The target, potato ribosomal protein S27a (possibly one domain of it): MTSLYKTFFETEPLDRPVPRPRLGGDPLHLWCKTTTGKTISLKVGLLYTVDNVKSVLQDKEGIPHDQQRLIYAGKQMEDGRTLSSYKVPNNATIHLALRLAGC

The starting binder: SWKLKEALRLQREIVKLFLRAVENGDSSLKREIYRKQDEQFEVFMQLSEEEQEEVFEFMSILTRIVKGGGDVEGMRRLIRALERAINQ

The predicted pose of the binder on its target:
């Protein structure tokens, strides 16, 4: 029983660092509502990619990148696309659904 | 909508699989749990934002139960809550 839960929740994070861009475009504040029951405040930028945001969440909250499903305005946000491509406004709420998966 | 009820039915199935895994110590259910979560997420992404919020709250309850050690009675209460939501 205990090892089953550890398998579901203790997957290894991705071994690749994702650079965090400095403020090189318009600053953006986000609220990230998660399935863990937390709402997390994020300071990012419109030029951040979705995988940059996932790296911020991994660094801040310890949530492995491969468990993160980011959703804005009912649409899953894809790695490699910028927040500006989704037209995310300042103070927007995004949702983080955790995939309960060991891989 | 019928898609909301389908997402809720899939969530109920996921909770039942976790319950069986915990009660029986049955790690063989891991693959079926992953498959059901993927199936549910496909339906979830077809929901309106309001419907997504309702399903997201049920997903959050399960996540907290599982991270908190897999409270069997909590899972049973969650199944009953899902059954009420499906039938309204």
């Amino acid at each position: 029983m205990t090892s089953l839960y550890k398998t579901f929740f203790e997957t290894e994070p991705l071994d690749r660092p994702v650079p965090r861009p400095r403020l090189g475009g318009d600053p953006l504040h986000l609220w990230c509502k998660t399935t863990t029951g937390k709402t997390i405040s994020l300071k990012v930028g419109l030029l951040y990619t979705v995988d940059n945001v996932k790296s911020v969440l991994q660094d801040k909250e310890g949530i492995p990148h491969d468990q993160q499903r980011l959703i804005y305005a009912g649409k899953q946000m894809e790695d490699g696309r910028t927040l500006s491509s989704y037209k995310v406004p300042n103070n927007a709420t995004i949702h983080l659904a955790l995939r309960l998966a060991g891989c | 909508s019928w898609k909301l009820k389908e997402a809720l039915r899939l969530q109920r199935e996921i909770v039942k699989l976790f319950l069986r895994a915990v009660e029986n110590g049955d790690s063989s259910l891991k693959r079926e749990i992953y498959r059901k979560q993927d199936e549910q997420f496909e339906v979830f992404m077809q929901l309106s934002e309001e419907e997504q919020e309702e399903v997201f709250e049920f997903m959050s309850i399960l996540t907290r139960i599982v991270k908190g050690g897999g409270d069997v009675e909590g899972m049973r209460r969650l199944i009953r809550a899902l059954e009420r939501a499906i039938n309204q």

Every structure and every shift in binding described below was computed, not measured.

## Candidate 1: F56Y

The mutation fell on helix 3 of the binder. Phe56 packed against the target's Lys33, Thr34, Thr35, His95, Leu96 and Ala97, a patch made mostly of strand residues.

If the binder took on F56Y, its engagement with the target would likely be impaired, by a plain margin. The starting design remained the running best. The model gave no trustworthy placement for Tyr56, so its contacts could not be read. Tyrosine keeps the aromatic ring but adds a polar hydroxyl, which may have been poorly accommodated in a patch that Phe56 already filled.

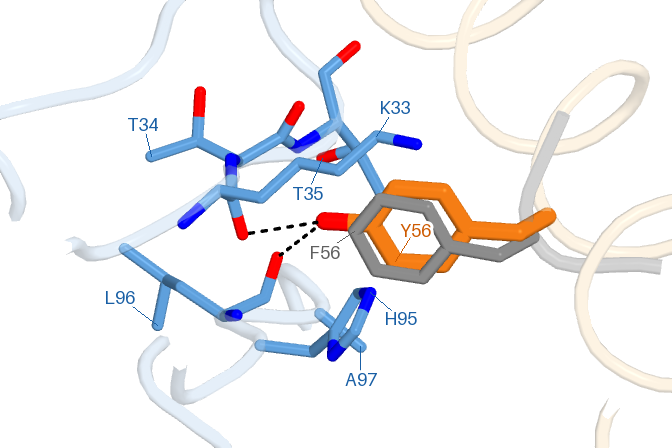
Close-up of F56Y with the target's Lys33, Thr34, Thr35, His95, Leu96 and Ala97; the old side chain is gray, the new one orange and the target's residues blue. Each close-up shows one of several predicted models, with close polar atoms joined by dashes; a bond that most other predictions lack is treated as absent in the text.

## Candidate 2: A21I, Q37E, F41L, Q52S

Four mutations came together. Ala21, on helix 1, had no steady contact with the target. On helix 2, Gln37 hydrogen-bonded to the backbone of the target's Leu100 and packed on it, while Phe41 lay against Arg69, Ile71 and Gln76. On helix 3, Gln52 hydrogen-bonded to the backbone of the target's Gly74 and packed there too.

The predicted outcome of A21I, Q37E, F41L and Q52S was a plain loss of binding to the target, and none of them was carried forward. The new side chains could not be placed with confidence. Three working contact residues changed at once, and the likely cost was shared among them: Q37E brought in a charge, while F41L and Q52S gave up size. The set cannot say which mattered most.

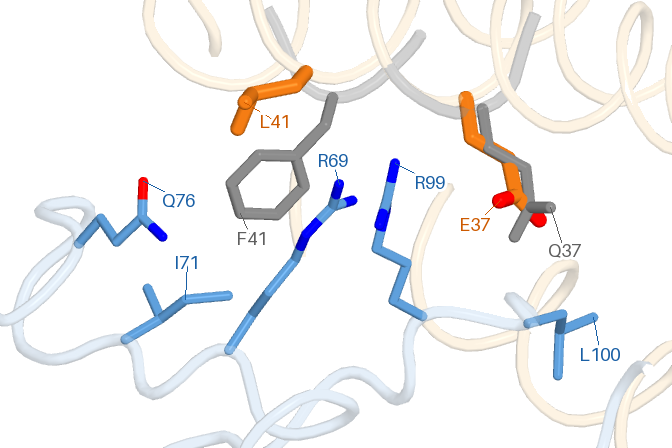
Close-up of Q37E and F41L, the variant laid onto the earlier design's pose, with the target's Arg69, Ile71, Gln76, Arg99 and Leu100.

## Candidate 3: Q52E

This mutation stood alone on helix 3. Gln52 made a side-chain hydrogen bond to the backbone of the target's Gly74 and packed against that glycine.

The binder bearing Q52E was predicted to stick to the target far worse than the running best, which stayed in place. No reliable position emerged for Glu52. Glutamate is close to glutamine in size, so the likely culprit was its negative charge, put where a neutral side chain had been bonding to the backbone.

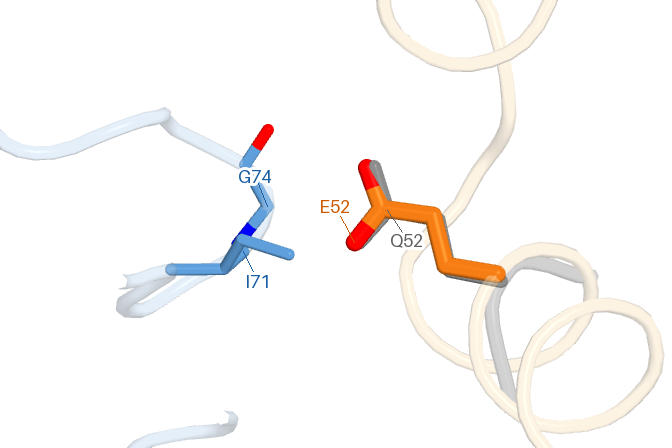
Close-up of Q52E, the variant laid onto the earlier design's pose, with the target's Ile71 and Gly74.

## Candidate 4: E49R, G70A

Glu49, on helix 3, packed on the target's Ala73. Gly70, in a loop of the binder, had no steady contact.

This binder carrying E49R and G70A was predicted to underperform the running best in binding the target, and by a wide margin. Both mutations were dropped. Neither new residue had a dependable pose. E49R swapped a negative side chain for a longer, positive one, a change that may have disturbed the fit beside Ala73. A part played by G70A could not be excluded.

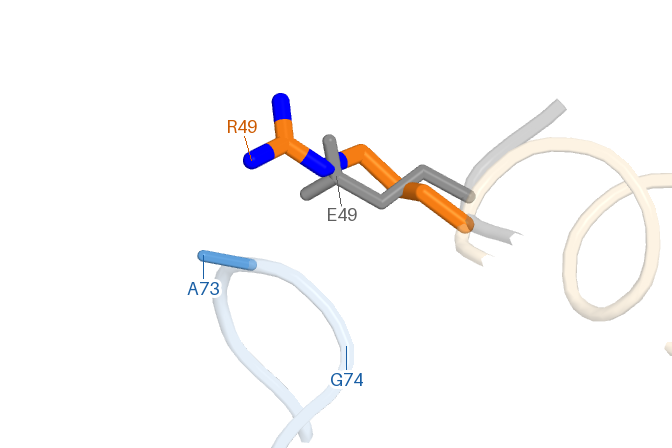
Close-up of E49R with the target's Ala73 and Gly74.

## Candidate 5: G25A, F56W

Position 56 was changed again, this time to tryptophan. Phe56 still packed on the target's Lys33, Thr34, Thr35, His95, Leu96 and Ala97. Gly25, in a binder loop, touched nothing steadily.

The predicted affinity of the G25A, F56W variant for the target decreased plainly, and the running best was unchanged. Trp56 kept most of the old patch but lost Lys33. Nearby, Phe44 let go of Ile71, Glu49 of Ala73, and Glu53 its salt bridge with Lys33; Thr63 gained a hydrogen bond to Thr35. The larger tryptophan probably took more room than the site offered, at its neighbors' expense, though G25A came along with it.

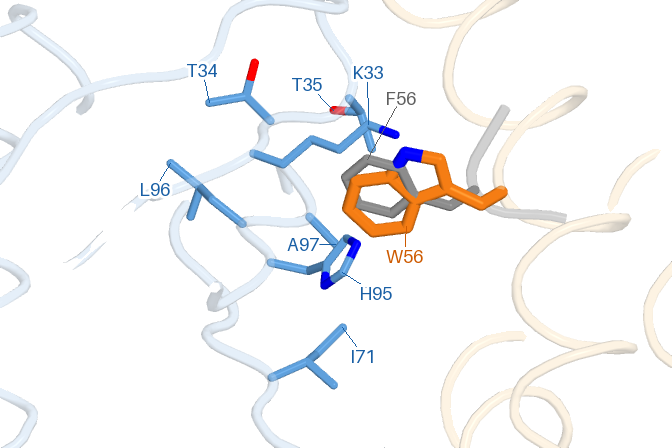
Close-up of F56W with the target's Lys33, Thr34, Thr35, Ile71, His95, Leu96 and Ala97.

## Candidate 6: M45L, E73R

Met45, on helix 2, packed on the target's Ile71, Lys75 and Gln76. Glu73, on helix 4, had no steady contact with the target.

Here was the call for M45L with E73R: predicted binding was up, plainly. Both mutations went into the new running best. The contacts did not explain it. Leu45 kept only Gln76, fewer partners than methionine had, and Arg73 touched the target no more than Glu73 did. The two were never separated, so neither could be given the credit.

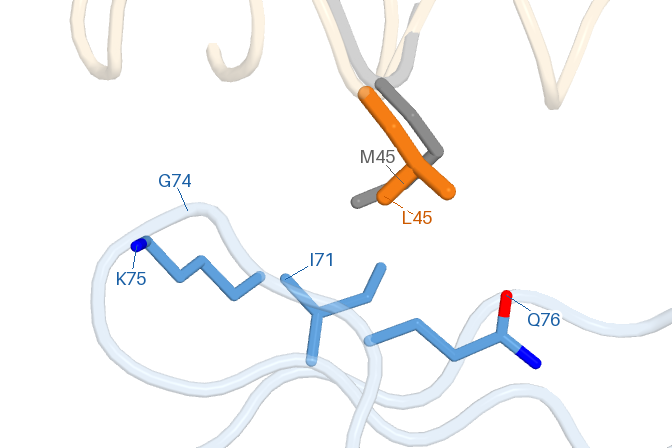
Close-up of M45L with the target's Ile71, Gly74, Lys75 and Gln76.

## Candidate 7: F18I, R64S

In the new running best, Phe18 on helix 1 packed on the target's Phe9 and Leu100. Arg64, on helix 3, made only slight contact with Thr36 and Gly37.

If the binder took on F18I and R64S, its engagement with the target would likely be badly impaired. The running best held. Neither Ile18 nor Ser64 made a steady contact with the target. Isoleucine is smaller than phenylalanine and has no ring, so it probably could not fill the same space, although the loss of Arg64 may have contributed.

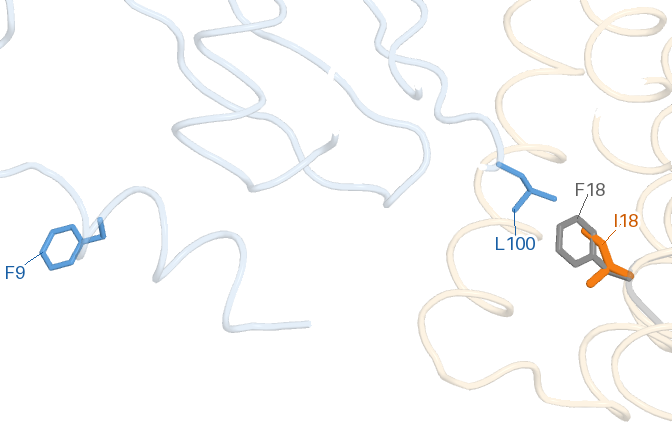
Close-up of F18I with the target's Phe9 and Leu100.

## Candidate 8: F18L, F41I, F44W, Q52V

Phe18 again packed on the target's Phe9 and Leu100. On helix 2, Phe41 covered Arg69, Ile71 and Gln76, and Phe44 packed on Ile71. Gln52, on helix 3, held the backbone of Gly74 by a hydrogen bond.

The predicted outcome of F18L, F41I, F44W and Q52V was a large loss of binding to the target, and the running best stood. None of the four new side chains settled convincingly in the model. Valine cannot make the side-chain hydrogen bond that Gln52 made, which was one likely cost among several that could not be told apart.

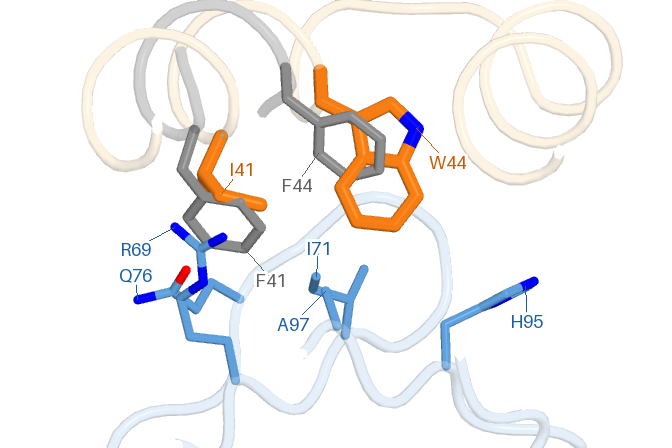
Close-up of F41I and F44W with the target's Arg69, Ile71, Gln76, His95 and Ala97.

## Candidate 9: F18W, E49Y, L62K, K67N

Phe18 kept its place against the target's Phe9 and Leu100. The other three mutations lay on helix 3: Glu49 packed on Ala73 and hydrogen-bonded to the backbone of Gly74, Leu62 packed on Leu100, and Lys67 only grazed Leu98.

The binder bearing F18W, E49Y, L62K and K67N was predicted to stick to the target far worse than the running best. Nothing was carried forward. The poses of the new residues were too uncertain to read. L62K put a charged side chain where a greasy one had met Leu100, a likely penalty, but the blame could not be divided.

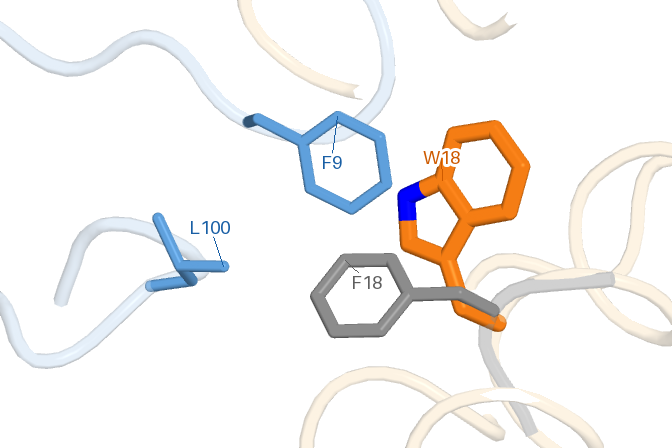
Close-up of F18W, the variant laid onto the earlier design's pose, with the target's Phe9 and Leu100.

## Candidate 10: K30R

This was a single mutation on helix 2. Lys30 made only marginal contact with the target's Ala101.

This binder carrying K30R was predicted to outperform the running best in binding the target, by a plain margin, and became the new running best. Arg30 showed no steady contact of its own. The swap kept the positive charge, but the contacts gave no reason for the gain.

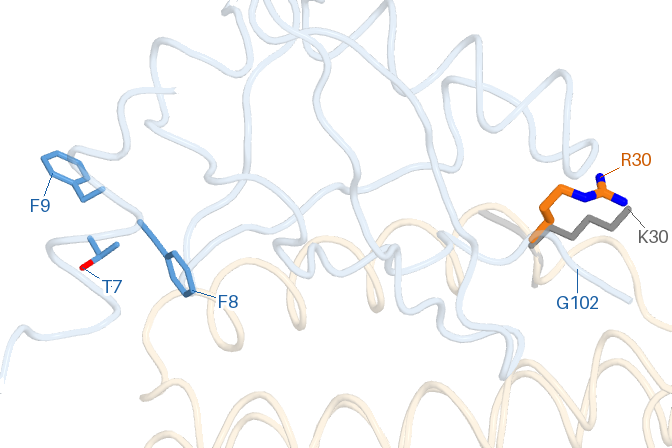
Close-up of K30R with the target's Thr7, Phe8, Phe9 and Gly102.

## Candidate 11: F18R, E53R

Phe18, on helix 1, now packed on the target's Leu100 and Gly102, near the end of the target chain. Glu53, on helix 3, formed a salt bridge with Lys33 and a hydrogen bond to His95.

The predicted affinity of the F18R, E53R variant for the target decreased sharply, and the running best did not move. Neither arginine was placed reliably. E53R set a positive charge where a negative one had paired with Lys33, so attraction probably gave way to repulsion; F18R may have added a cost of its own.

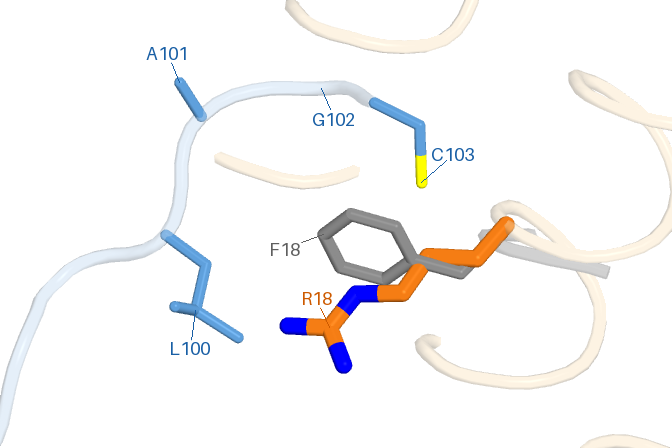
Close-up of F18R, the variant laid onto the earlier design's pose, with the target's Leu100, Ala101, Gly102 and Cys103.

## Candidate 12: F18W, I33M, E53D, S60L

Phe18 packed on the target's Leu100 and Gly102, and Ile33, on helix 2, lightly brushed Leu100. On helix 3, Glu53 paired with Lys33 and hydrogen-bonded to His95, while Ser60 packed on Thr35.

Here was the call for F18W, I33M, E53D and S60L: predicted binding was far down. The running best was kept. The model was unsure of all four new side chains. Aspartate keeps the negative charge of Glu53 but is shorter, so it may have reached Lys33 and His95 less well. The other three changes clouded any verdict.

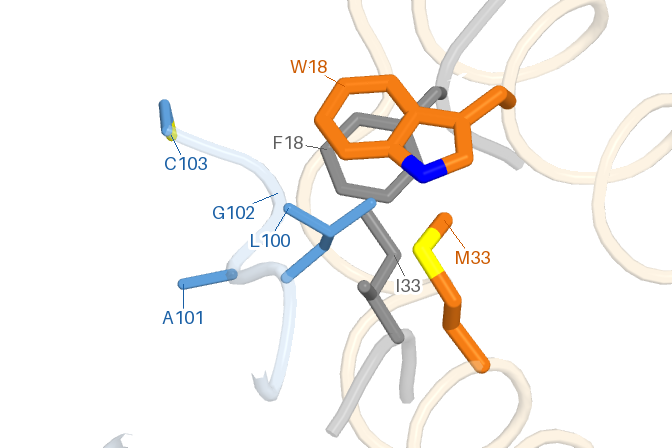
Close-up of F18W and I33M with the target's Leu100, Ala101, Gly102 and Cys103.

## Candidate 13: E13Q, A21K, E57D, R64Q

Glu13 and Ala21, both on helix 1, had no steady contact with the target, and neither did Glu57 on helix 3 in the running best. Arg64, also on helix 3, weakly touched the target's Thr35, Thr36 and Gly37.

If the binder took on E13Q, A21K, E57D and R64Q, its engagement with the target would likely be enhanced, by a plain margin. All four joined the running best. Lys21 gained a hydrogen bond to the backbone of Cys103, Gln64 packed on Thr36, Asp57 came into faint contact with Lys33, and Gln13 still touched nothing. The new contacts at 21 and 64 may have helped, but no mutation was tested alone.

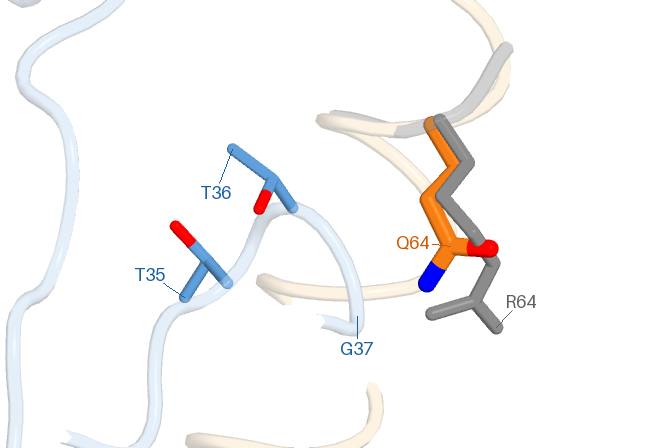
Close-up of R64Q with the target's Thr35, Thr36 and Gly37.

## Candidate 14: T63A

One helix 3 residue changed. Thr63 packed on the target's Thr35, Thr36 and Leu100.

The predicted outcome of T63A was a large loss of binding to the target, so Thr63 was retained. Ala63 still packed on Thr35 and Leu100 but lost Thr36, while Phe18 picked up Ala101. Alanine is smaller and lacks the hydroxyl, which probably left the site underfilled; even so, the drop looked larger than one lost contact would suggest.

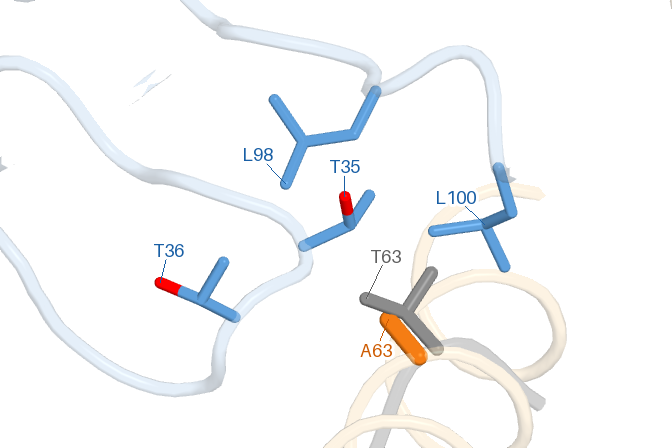
Close-up of T63A with the target's Thr35, Thr36, Leu98 and Leu100.

## Candidate 15: I14V, Y34L, E54I

Tyr34, on helix 2, packed on the target's Arg99 and Ala101. Ile14, on helix 1, and Glu54, on helix 3, had no steady contact.

The binder bearing I14V, Y34L and E54I was predicted to stick to the target plainly better than the running best, and it took over that role. Leu34 kept both of tyrosine's partners, so the aromatic ring appeared dispensable there. Phe18 gained Ala101 and Cys103, and Arg30 now packed on Ala101. Val14 and Ile54 still made no steady contact. Those gains near the chain end may account for the improvement, but they could not be traced to one mutation.

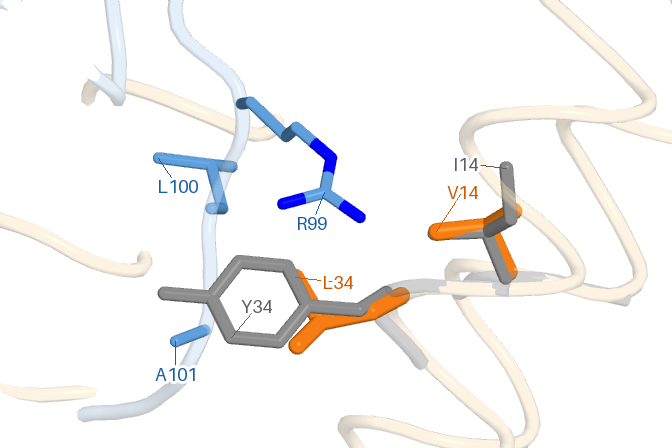
Close-up of Y34L and I14V with the target's Arg99, Leu100 and Ala101.

## Candidate 16: Q64D

Gln64, brought in earlier on helix 3, packed on the target's Thr36. It was the only residue changed.

This binder carrying Q64D was predicted to underperform the running best in binding the target, by a plain margin. Gln64 stayed. Asp64 made no steady contact, and neighboring Thr63 lost its packing on Leu98. Aspartate is shorter than glutamine and charged, so it probably could not cover Thr36 in the same way.

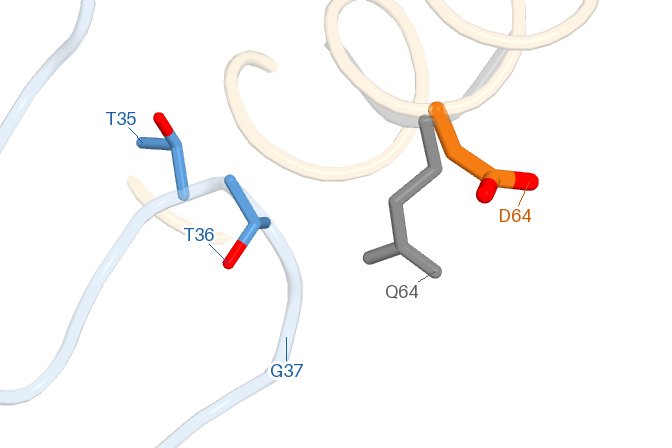
Close-up of Q64D with the target's Thr35, Thr36 and Gly37.

## Candidate 17: L34Q, F41D

Both mutations were on helix 2. Leu34 packed on the target's Arg99 and Ala101, and Phe41 on Arg69, Ile71 and Gln76.

The predicted affinity of the L34Q, F41D variant for the target decreased by a wide margin, and the running best was untouched. Neither new side chain had a trustworthy pose. F41D exchanged a large aromatic for a small charged group, probably giving up the packing on Ile71. L34Q also made its position polar, so the two effects remained mixed.

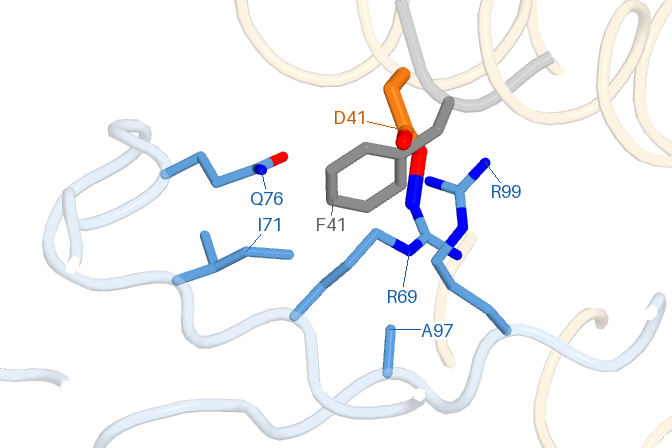
Close-up of F41D with the target's Arg69, Ile71, Gln76, Ala97 and Arg99.

## Candidate 18: Q37L, F44N

These two also sat on helix 2. Gln37 hydrogen-bonded to the backbone of the target's Leu100 and packed on it; Phe44 packed on Ile71.

Here was the call for Q37L with F44N: predicted binding was far down, and neither was kept. The new contacts could not be resolved. Leucine cannot form the side-chain hydrogen bond that Gln37 made, and asparagine is a small polar stand-in for a ring packed on Ile71. Either change, or both, may have been responsible.

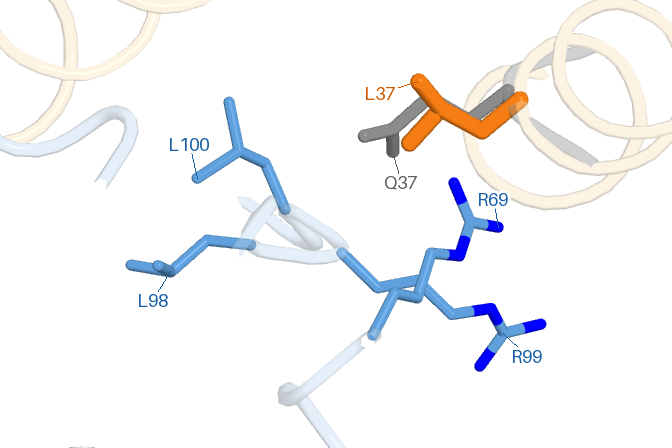
Close-up of Q37L, the variant laid onto the earlier design's pose, with the target's Arg69, Leu98, Arg99 and Leu100.

## Where the running best ended

The best design overall was the one reached with I14V, Y34L and E54I, which also carried the mutations kept before them. Its binding was predicted to be far stronger than the starting binder's. Whether it binds in reality is unknown.

The best binder: SWKLKEALRLQRQVVKLFLRKVENGDSSLRREILRKQDEQFEVFLQLSEEEQEIVFDFMSILTQIVKGGGDVRGMRRLIRALERAINQ

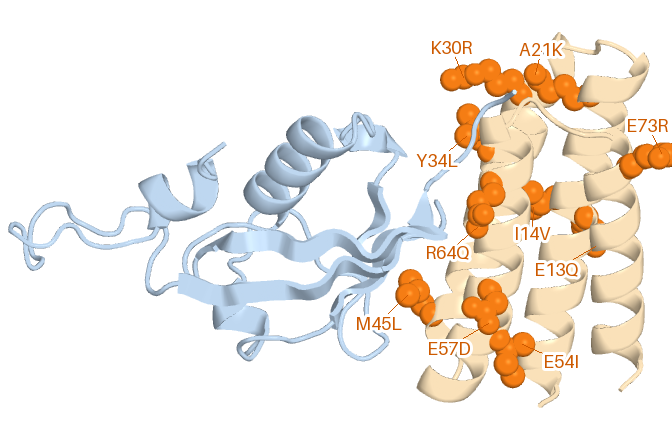
The whole final complex, with the target in pale blue, the binder in pale orange and the side chains that differ from the start as orange spheres.

## What this target wants from a binder

The predictions favor phenylalanine at position 56, against the target's Lys33, Thr34, Thr35 and His95 to Ala97. Tyrosine alone was worse there, and so was tryptophan alongside G25A. They also favor phenylalanine at 18, facing Leu100 to Cys103. Isoleucine, leucine, tryptophan and arginine all appeared in far weaker candidates, though always in company. Phe41 and Phe44, around Ile71, look similar: every replacement tried sat in a losing set.

Where the target offers its backbone, the predictions favor a neutral side chain that can hydrogen-bond. Gln52 at Gly74 has the firmest support, since Q52E failed badly by itself. Gln37 at Leu100 fits the same pattern, with evidence only from combined mutations.

Glu53 suits Lys33 and His95. Arginine and the shorter aspartate both appeared in far weaker sets, so negative charge alone may not be enough. Glu49, beside Ala73 and Gly74, is best left as glutamate on similar, mixed evidence. Asp38 bridges Arg69 and Arg99 but was never varied.

Along Thr35 and Thr36, the predictions favor threonine at 63 and glutamine over aspartate at 64, both shown by single mutations. Leucine serves at 34 and 45, and arginine at 30, although contacts do not fully explain those gains. What to avoid, on this evidence, is adding bulk or a hydroxyl at 56, a negative charge at 52, or a trimmed side chain at 63.